# Nanobody designs against a Spiroplasma RsmD

The target was the 16S rRNA (guanine(966)-N(2))-methyltransferase RsmD from an unclassified Spiroplasma, an enzyme that methylates ribosomal RNA. The site examined was a region of β-strand with adjoining helices and loops. The binder was a 125-residue nanobody, numbered sequentially along its chain, as was the target.

Target sequence: MKIIAGKYYKKNLISQQSTTTRPILSRIRENLFNVLNNYFYYENKVALDLFAGSGSIGLEALSRNISYCYFNDYDSQALEYLKKNIVNLKVADHNYMITNLSYLVCLKFLVSNNIKIDLVFINPPYKEISYYYETIKYLLAQNIVNNYGIIMLESNIALDINYEHLELLTMKKYGKIFLYFYRYTMERK

Starting nanobody: DVQLVESGGGLVQPGGSLRLSCAASGRTVSLYNTGWFRQAPGKAREFVVAILWDGKTADAVSLEGRFTISRDNAKNTVYLQINSLRPEDTAVYYCASDKKSGRPIVFFEDAFDYWGQGTLVTVSS

In silico complex, binder last:
Amino acid sequence: MKIIAGKYYKKNLISQQSTTTRPILSRIRENLFNVLNNYFYYENKVALDLFAGSGSIGLEALSRNISYCYFNDYDSQALEYLKKNIVNLKVADHNYMITNLSYLVCLKFLVSNNIKIDLVFINPPYKEISYYYETIKYLLAQNIVNNYGIIMLESNIALDINYEHLELLTMKKYGKIFLYFYRYTMERK
Amino acid sequence: DVQLVESGGGLVQPGGSLRLSCAASGRTVSLYNTGWFRQAPGKAREFVVAILWDGKTADAVSLEGRFTISRDNAKNTVYLQINSLRPEDTAVYYCASDKKSGRPIVFFEDAFDYWGQGTLVTVSS
Repeated sequence: MKIIAGKYYKKNLISQQSTTTRPILSRIRENLFNVLNNYFYYENKVALDLFAGSGSIGLEALSRNISYCYFNDYDSQALEYLKKNIVNLKVADHNYMITNLSYLVCLKFLVSNNIKIDLVFINPPYKEISYYYETIKYLLAQNIVNNYGIIMLESNIALDINYEHLELLTMKKYGKIFLYFYRYTMERK
Repeated sequence: DVQLVESGGGLVQPGGSLRLSCAASGRTVSLYNTGWFRQAPGKAREFVVAILWDGKTADAVSLEGRFTISRDNAKNTVYLQINSLRPEDTAVYYCASDKKSGRPIVFFEDAFDYWGQGTLVTVSS
């Protein structure tokens, strides 16, 4: 698969092998960023790729000039691909951090160090339905997301997310895959 | 020549506390990331807590804040304070430091290049 746009355009990305899902993943990533471009400006913003895998989503955001990306994954084997992708793309050390933590420990790390995020990607293993809800609950309770920040969730089932400070901007469905885009606001709407 | 020497391990009762020390030589500890890992018998080595070159810290959620890392730059030493010890905390504790100052890959074993020999903590059951 390849970076679709920006400063790393056409650079190859490596990932854990799945030949049956590779074209679908690239199309979903393209559509994700096409939608995101309607609601988000990347410059001077910070992203979190909380379940990063090989980093394809966070690396695309970096390619589109997001200023910084926190990449996290519990699976150290997945992060070996991310590390190789970082080297191959020659991503500057000041544009990212990679952590190998559980998702809740990663969120605690952000809180403990007063780190705020403008763009959150939530793409856990599809079977882990609770991770979607626990992540949102923690993000809101701890004020991790900056005002007007965007939260994107990718799932293979419909999610029932209804929180006072989150406005659903849009939901897109591509086959069995759902992409949800929420905007966080500090004030009630 | 970078060396990390852990000390302060020993036998303690449940509910007790220990402070482990990691004395560094061959580098200025405050310029690098320093982590503590542990390995219980028959288990993989696991992350406990780290302090980054810029002072940021993180700990494993399963430890529930019982483990606190600190740094004394004058002594070139990193400390691990362990409170409310439990039998499952029994392990060899390792101090580790990265190869390159300010490296943005943190909190996992292969992010660290220099390792101490470890200090044993035993919590009686």

All structures and effects described here came from computation and remain unverified predictions. Every substitution was made in the binder, and each design was compared with the parent sequence, meaning the best one up to that point.

## 1. Positions 106 and 108

Val106 to Ile and Phe108 to Met, both in CDR3, were together predicted to be deleterious. Neither this design nor the starting nanobody docked in a reliable way, so contacts could not explain the difference.

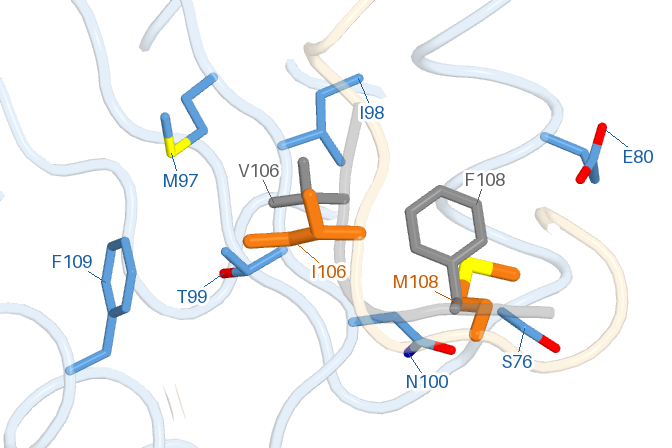
Val106 to Ile and Phe108 to Met near target Met97, Ile98 and Asn100, with old side chains gray, new ones orange and target residues blue. In every panel, a dashed line is a polar contact in that particular model; a bond that most other predictions lack is treated as absent in the text.

## 2. Positions 58 and 107

Ala58 to Ile in CDR2, with Phe107 to Gly in CDR3, gave a much higher predicted affinity. A well-defined complex appeared, with Ile58 against target Leu101 and Phe109, and Gly107 just grazing target Asn100. The larger aliphatic side chain plausibly covered that hydrophobic patch, while glycine may have let CDR3 approach more closely. Their contributions could not be separated, and both entered the parent sequence.

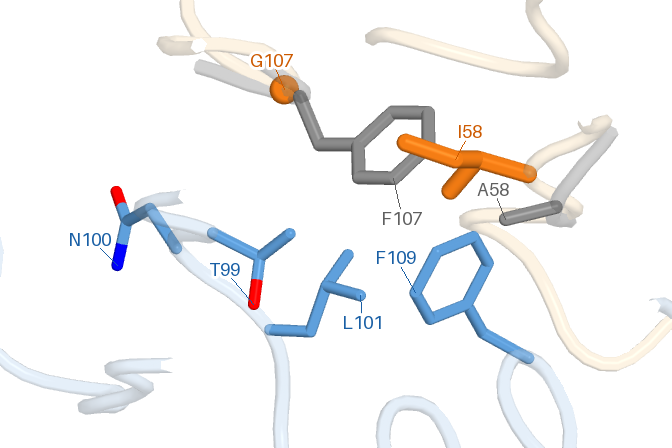
Ala58 to Ile and Phe107 to Gly beside target Asn100, Leu101 and Phe109.

## 3. Positions 106 and 108

With Val106 to Phe and Phe108 to Leu, the nanobody was expected to be a much weaker binder. In the parent, Val106 formed a main-chain hydrogen bond with target Ile98, and Phe108 rested on target Leu79, Ile98 and Asn100. The variant had no dependable binding mode. A ring at 106 may have crowded the strand, or leucine may have underfilled the space at 108.

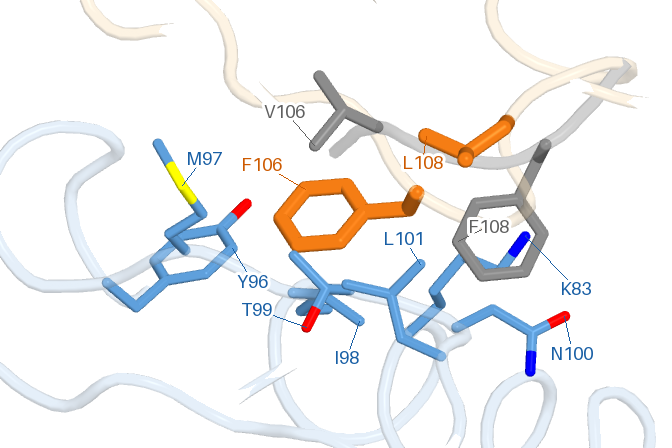
Val106 to Phe and Phe108 to Leu, overlaid on the parent's pose near target Met97, Ile98 and Asn100.

## 4. Positions 101, 105 and 110

Three CDR3 substitutions, Ser101 to Pro, Ile105 to Val and Asp110 to Glu, were predicted to be beneficial. Val105 kept the packing on target Ile98 but gave up isoleucine's contact with target Lys83. Binder position 110 stayed near the like-charged target Glu80, and position 101 made no lasting contact with either side chain. The contacts offered no clear reason for the gain, though proline may have stiffened the loop. All three were carried forward.

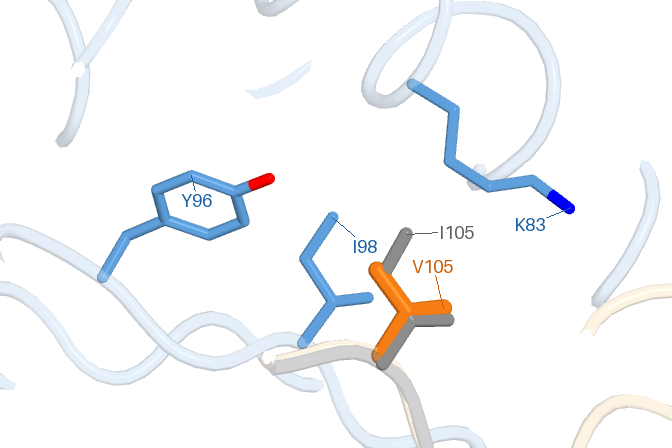
Ile105 to Val beside target Lys83, Tyr96 and Ile98.

## 5. Positions 31, 98 and 103

Predicted affinity was lower after Leu31 to Arg in CDR1, with Asp98 to Ser and Arg103 to Pro in CDR3. None of the original residues had touched the target consistently. Pro103 now lay against target Asp93, but binder Pro104 lost that contact, and framework Leu63 left target Val105. The new proline may have reshaped the loop, although the other substitutions could also have contributed.

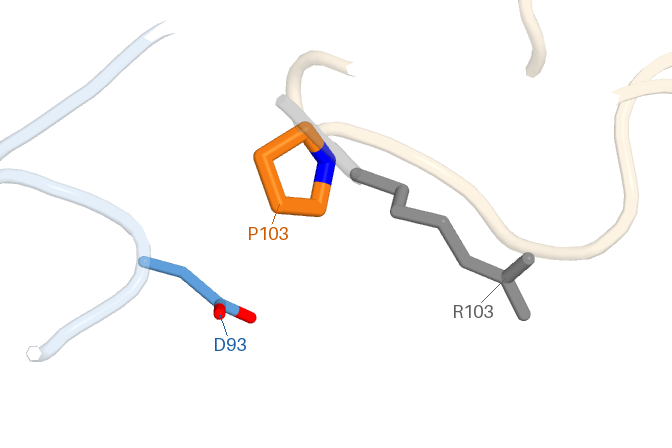
Arg103 to Pro next to target Asp93.

## 6. Positions 103 and 113

Arg103 to Pro, paired with Asp113 to Gly in CDR3, was predicted to be strongly deleterious. Neither position had a stable contact in the parent, yet the variant could not be placed reliably. Proline at 103 had now appeared in two weaker designs, suggesting a cost in loop geometry.

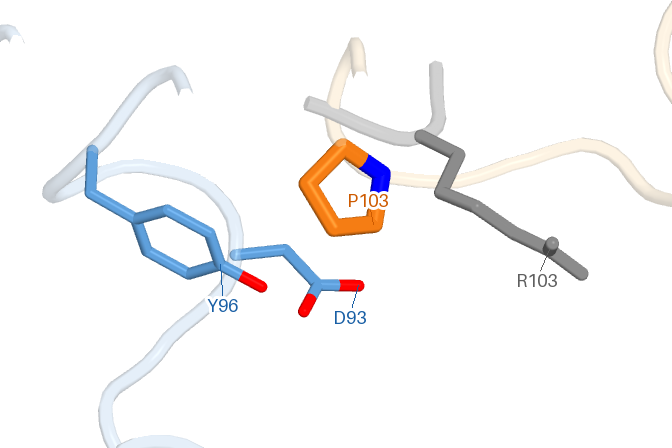
Arg103 to Pro near target Asp93 and Tyr96.

## 7. Positions 52 and 59

The CDR2 substitutions Leu52 to Phe and Asp59 to Asn lowered predicted affinity sharply. Leu52 had packed against target Met97, while Asp59 only brushed target Val105. No convincing complex remained. A rigid ring may have fitted the methionine less well than leucine did, but the loss of charge at 59 was not tested separately.

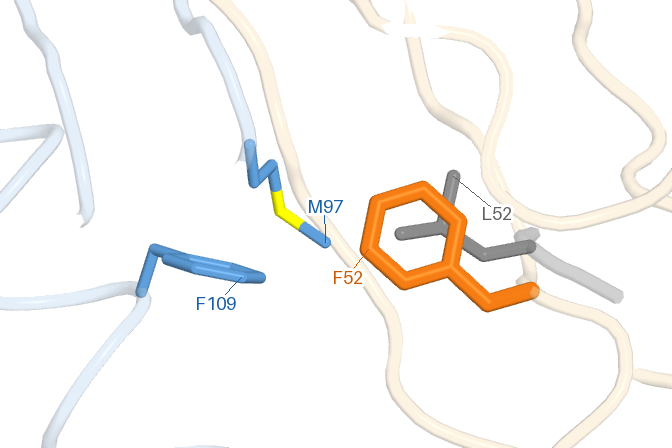
Leu52 to Phe beside target Met97 and Phe109.

## 8. Positions 104 and 106

A much weaker binder was expected from Pro104 to Asn with Val106 to His. Both parent residues hydrogen-bonded to the backbone of target Ile98, and Pro104 also leaned on target Asp93 and Tyr96. The variant's placement was uncertain. Although these bonds used main-chain atoms, proline's constrained ring and valine's preference for extended conformations probably helped align them.

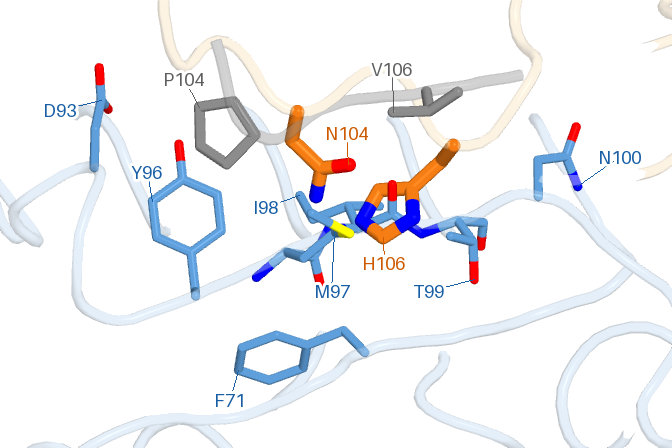
Pro104 to Asn and Val106 to His, overlaid on the parent's pose near target Asp93, Tyr96 and Ile98.

## 9. Positions 107 and 108

Gly107 to Phe and Phe108 to His were predicted to be highly deleterious. Gly107 had made no persistent contact, whereas Phe108 had covered target Ser76, Leu79 and Asn100. The defined binding mode disappeared, perhaps because bulk returned at 107, or because a smaller, polar ring suited the leucine poorly.

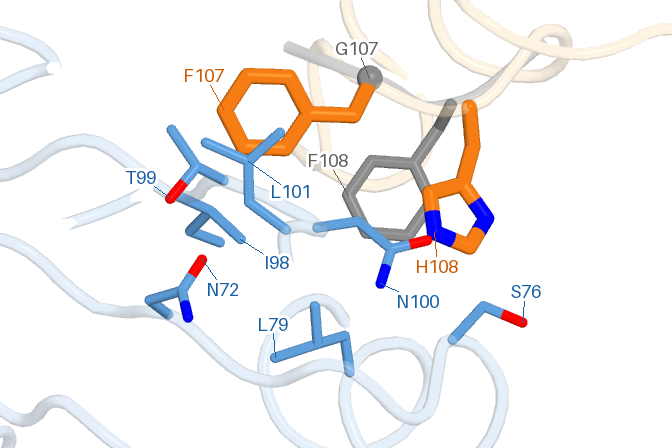
Gly107 to Phe and Phe108 to His, overlaid on the parent's pose near target Ser76, Leu79 and Asn100.

## 10. Positions 104 and 110

For Pro104 to Val with Glu110 to Arg, predicted affinity was far lower. The nanobody shifted. Val104 met target Lys83 instead of Asp93 and Tyr96, and the backbone bonding to target Ile98 passed from binder residues 104 and 106 to Val105. Binder Phe108 and Leu63 left target Leu79 and Val105, respectively. Arg110 removed the like-charge pairing with target Glu80 but only skimmed target Ser76. New packing by binder Leu52 and Arg103 apparently did not compensate for the altered strand register.

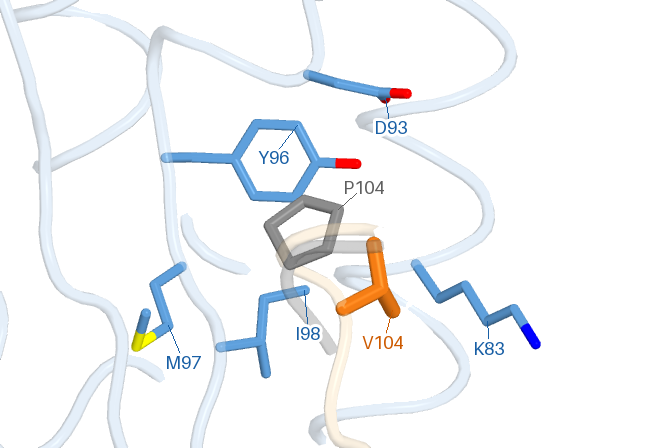
Pro104 to Val among target Lys83, Asp93, Tyr96 and Ile98.

## 11. Positions 105 and 108

The design carrying Val105 to Leu and Phe108 to Ala was expected to bind much more weakly. With no reliable complex, neither the packing of Val105 on target Ile98 nor that of Phe108 on target Ser76, Leu79 and Asn100 could be recovered. Removing the ring probably left a gap, and leucine also lacks valine's strand-favoring β-branch.

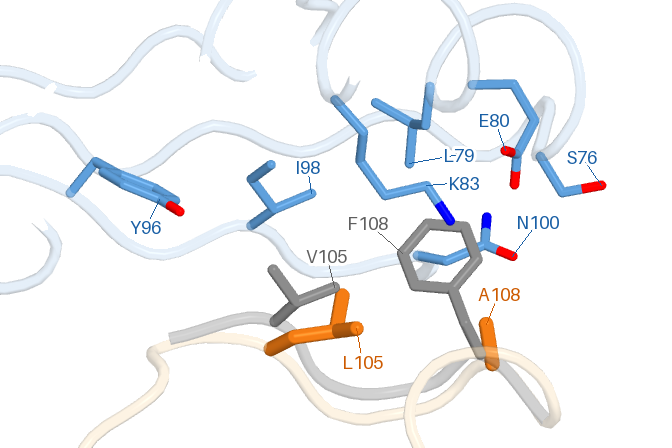
Val105 to Leu and Phe108 to Ala, overlaid on the parent's pose near target Leu79, Ile98 and Asn100.

## 12. Positions 111 and 113

Ala111 to Glu and Asp113 to Gly, both in CDR3, raised predicted affinity. Where alanine had made no regular contact, Glu111 formed a salt bridge with target Lys83, a plausible source of the gain. Binder Val106 also added a backbone hydrogen bond to target Asn100. Position 113 stayed off the interface, and glycine's tolerance here cast further suspicion on Pro103 in design 6. This became the parent sequence.

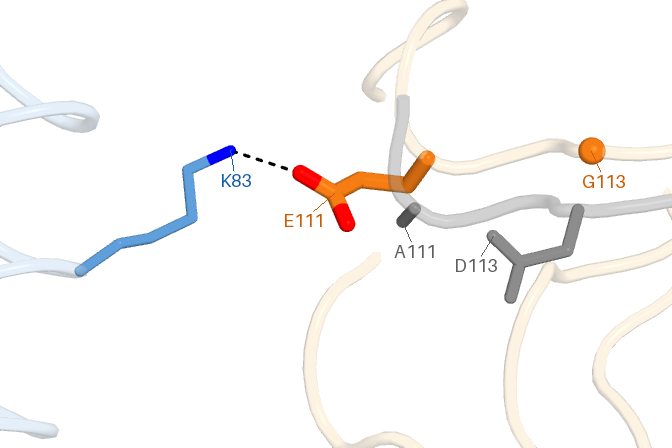
Ala111 to Glu and Asp113 to Gly, shown with target Lys83.

## 13. Positions 58 and 107

Ile58 to Leu with Gly107 to Phe was predicted to be severely deleterious. Leu58 still touched target Leu101 and Phe109, and Phe107 packed on target Asn100 and Leu101, where glycine had hardly reached. However, binder Val106 lost its bond to target Asn100, and binder Trp53 left target Met97. As in designs 2 and 9, the version with Gly107 fared better, suggesting that a ring here obstructed close approach.

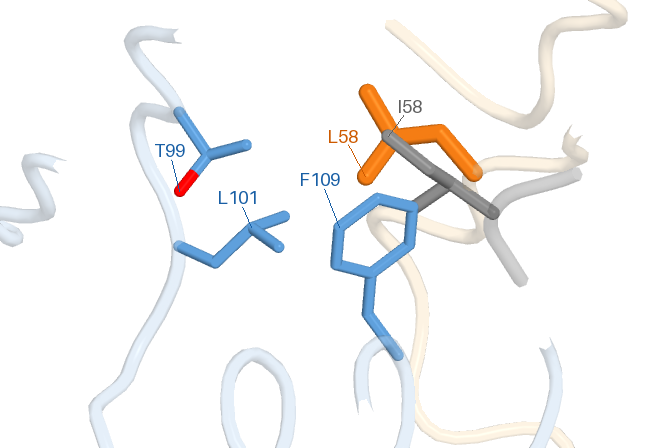
Ile58 to Leu beside target Thr99, Leu101 and Phe109.

## 14. Positions 105 and 111

Val105 to Ile and Glu111 to Ala produced what was expected to be a weaker binder. Ile105 kept the contact with target Ile98 and added one with target Lys83, but Ala111 could not form the salt bridge to that lysine. This agreed with designs 4 and 12, without isolating either position.

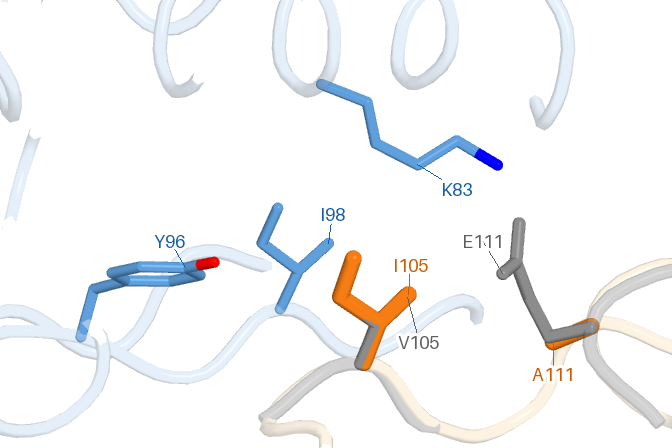
Val105 to Ile and Glu111 to Ala near target Lys83, Tyr96 and Ile98.

## 15. Positions 31 and 112

Predicted affinity was higher with Leu31 to Arg in CDR1 and Phe112 to Tyr in CDR3. Neither position engaged the target steadily, before or after, so any effect was probably indirect. Binder Arg103 gained a salt bridge with target Asp93, and binder Val106 packed on target Met97 while losing its bond to Asn100. Binder Trp53 and Lys56 left target Met97 and Phe109, respectively. Both substitutions were kept, which made Arg31 a less likely culprit in design 5.

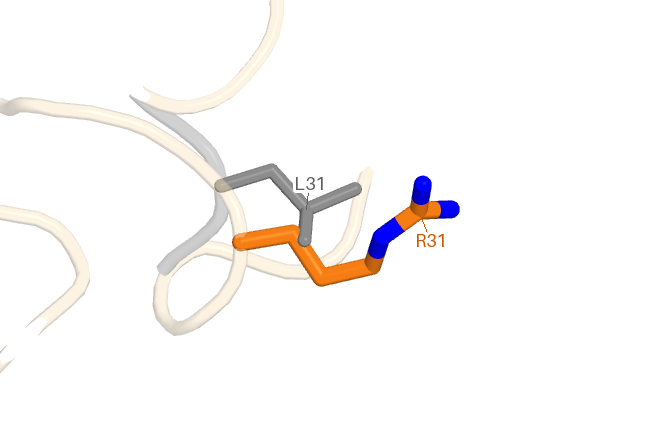
Leu31 to Arg, with no target residue near enough to be drawn.

## 16. Positions 104 and 110

Pro104 to Gly and Glu110 to Pro were predicted to be deleterious by a wide margin. Gly104 only grazed target Ile98, losing proline's backbone bond and its packing on target Asp93 and Tyr96. Glu110 had by now formed a salt bridge with target Lys83, which Pro110 could not do. Framework Ser62 and Leu63 also lost their hydrogen bonds to target Lys108. Scattered gains, including binder Phe47 on target Leu101, evidently did not offset these losses.

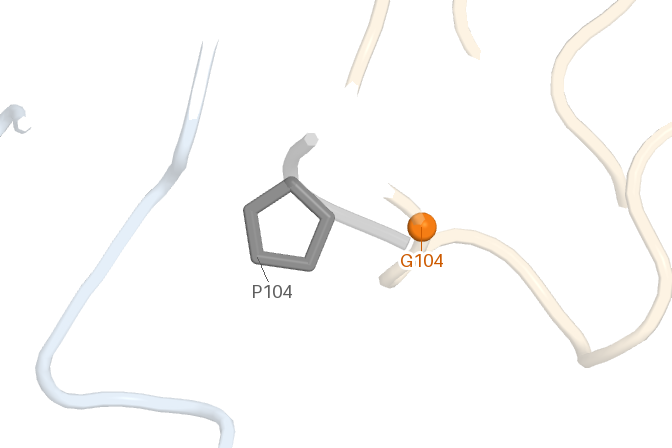
Pro104 to Gly, with the parent overlaid on the new pose and no target residue near enough to be drawn.

## The best design and what the target favored

Design 15 was the best overall, with a confidently modelled interface and a far higher predicted affinity than the start. It carried Arg31, Ile58, Pro101, Val105, Gly107, Glu110, Glu111, Tyr112 and Gly113.

Final nanobody: DVQLVESGGGLVQPGGSLRLSCAASGRTVSRYNTGWFRQAPGKAREFVVAILWDGKTIDAVSLEGRFTISRDNAKNTVYLQINSLRPEDTAVYYCASDKKPGRPVVGFEEEYGYWGQGTLVTVSS

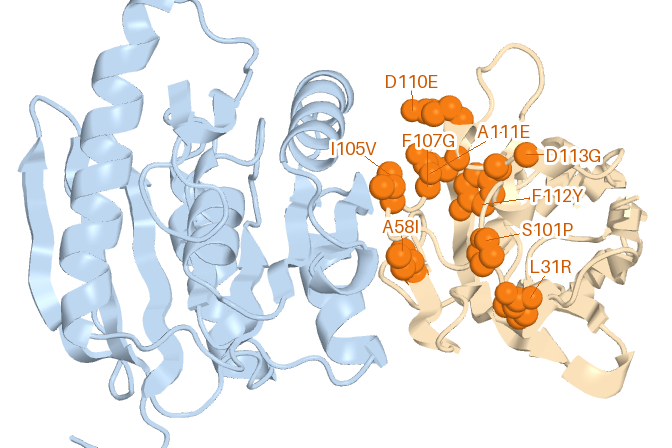
The whole final complex, with the target pale blue, the binder pale orange and side chains that differ from the start as orange spheres.

The predictions favored a CDR3 lying along the target strand at Ile98, with Pro104 and Val106 supplying backbone hydrogen bonds and the compact Val105 packing alongside. They favored glycine at binder position 107 and phenylalanine at 108, covering target Leu79, Lys83, Ile98 and Asn100. Charges complemented the edges: binder Arg103 paired with target Asp93, and an acidic residue at 110 or 111 with target Lys83. In the final model that partner was Glu110, despite the nearby target Glu80.

Outside CDR3, the favored side chains were aliphatic: Leu52 on target Met97, Ile58 on target Leu101 and Phe109, and framework Leu63 on target Val105. Backbone hydrogen bonds linked binder Thr57 to target Asn113, and binder Ser62 and Leu63 to target Lys108.

The predictions argued against replacing binder Pro104 or Phe108, adding rings at 52, 106 or 107, placing proline at 103, and removing the acid at 110 or 111. Because substitutions always came in groups, each of these preferences remained an inference.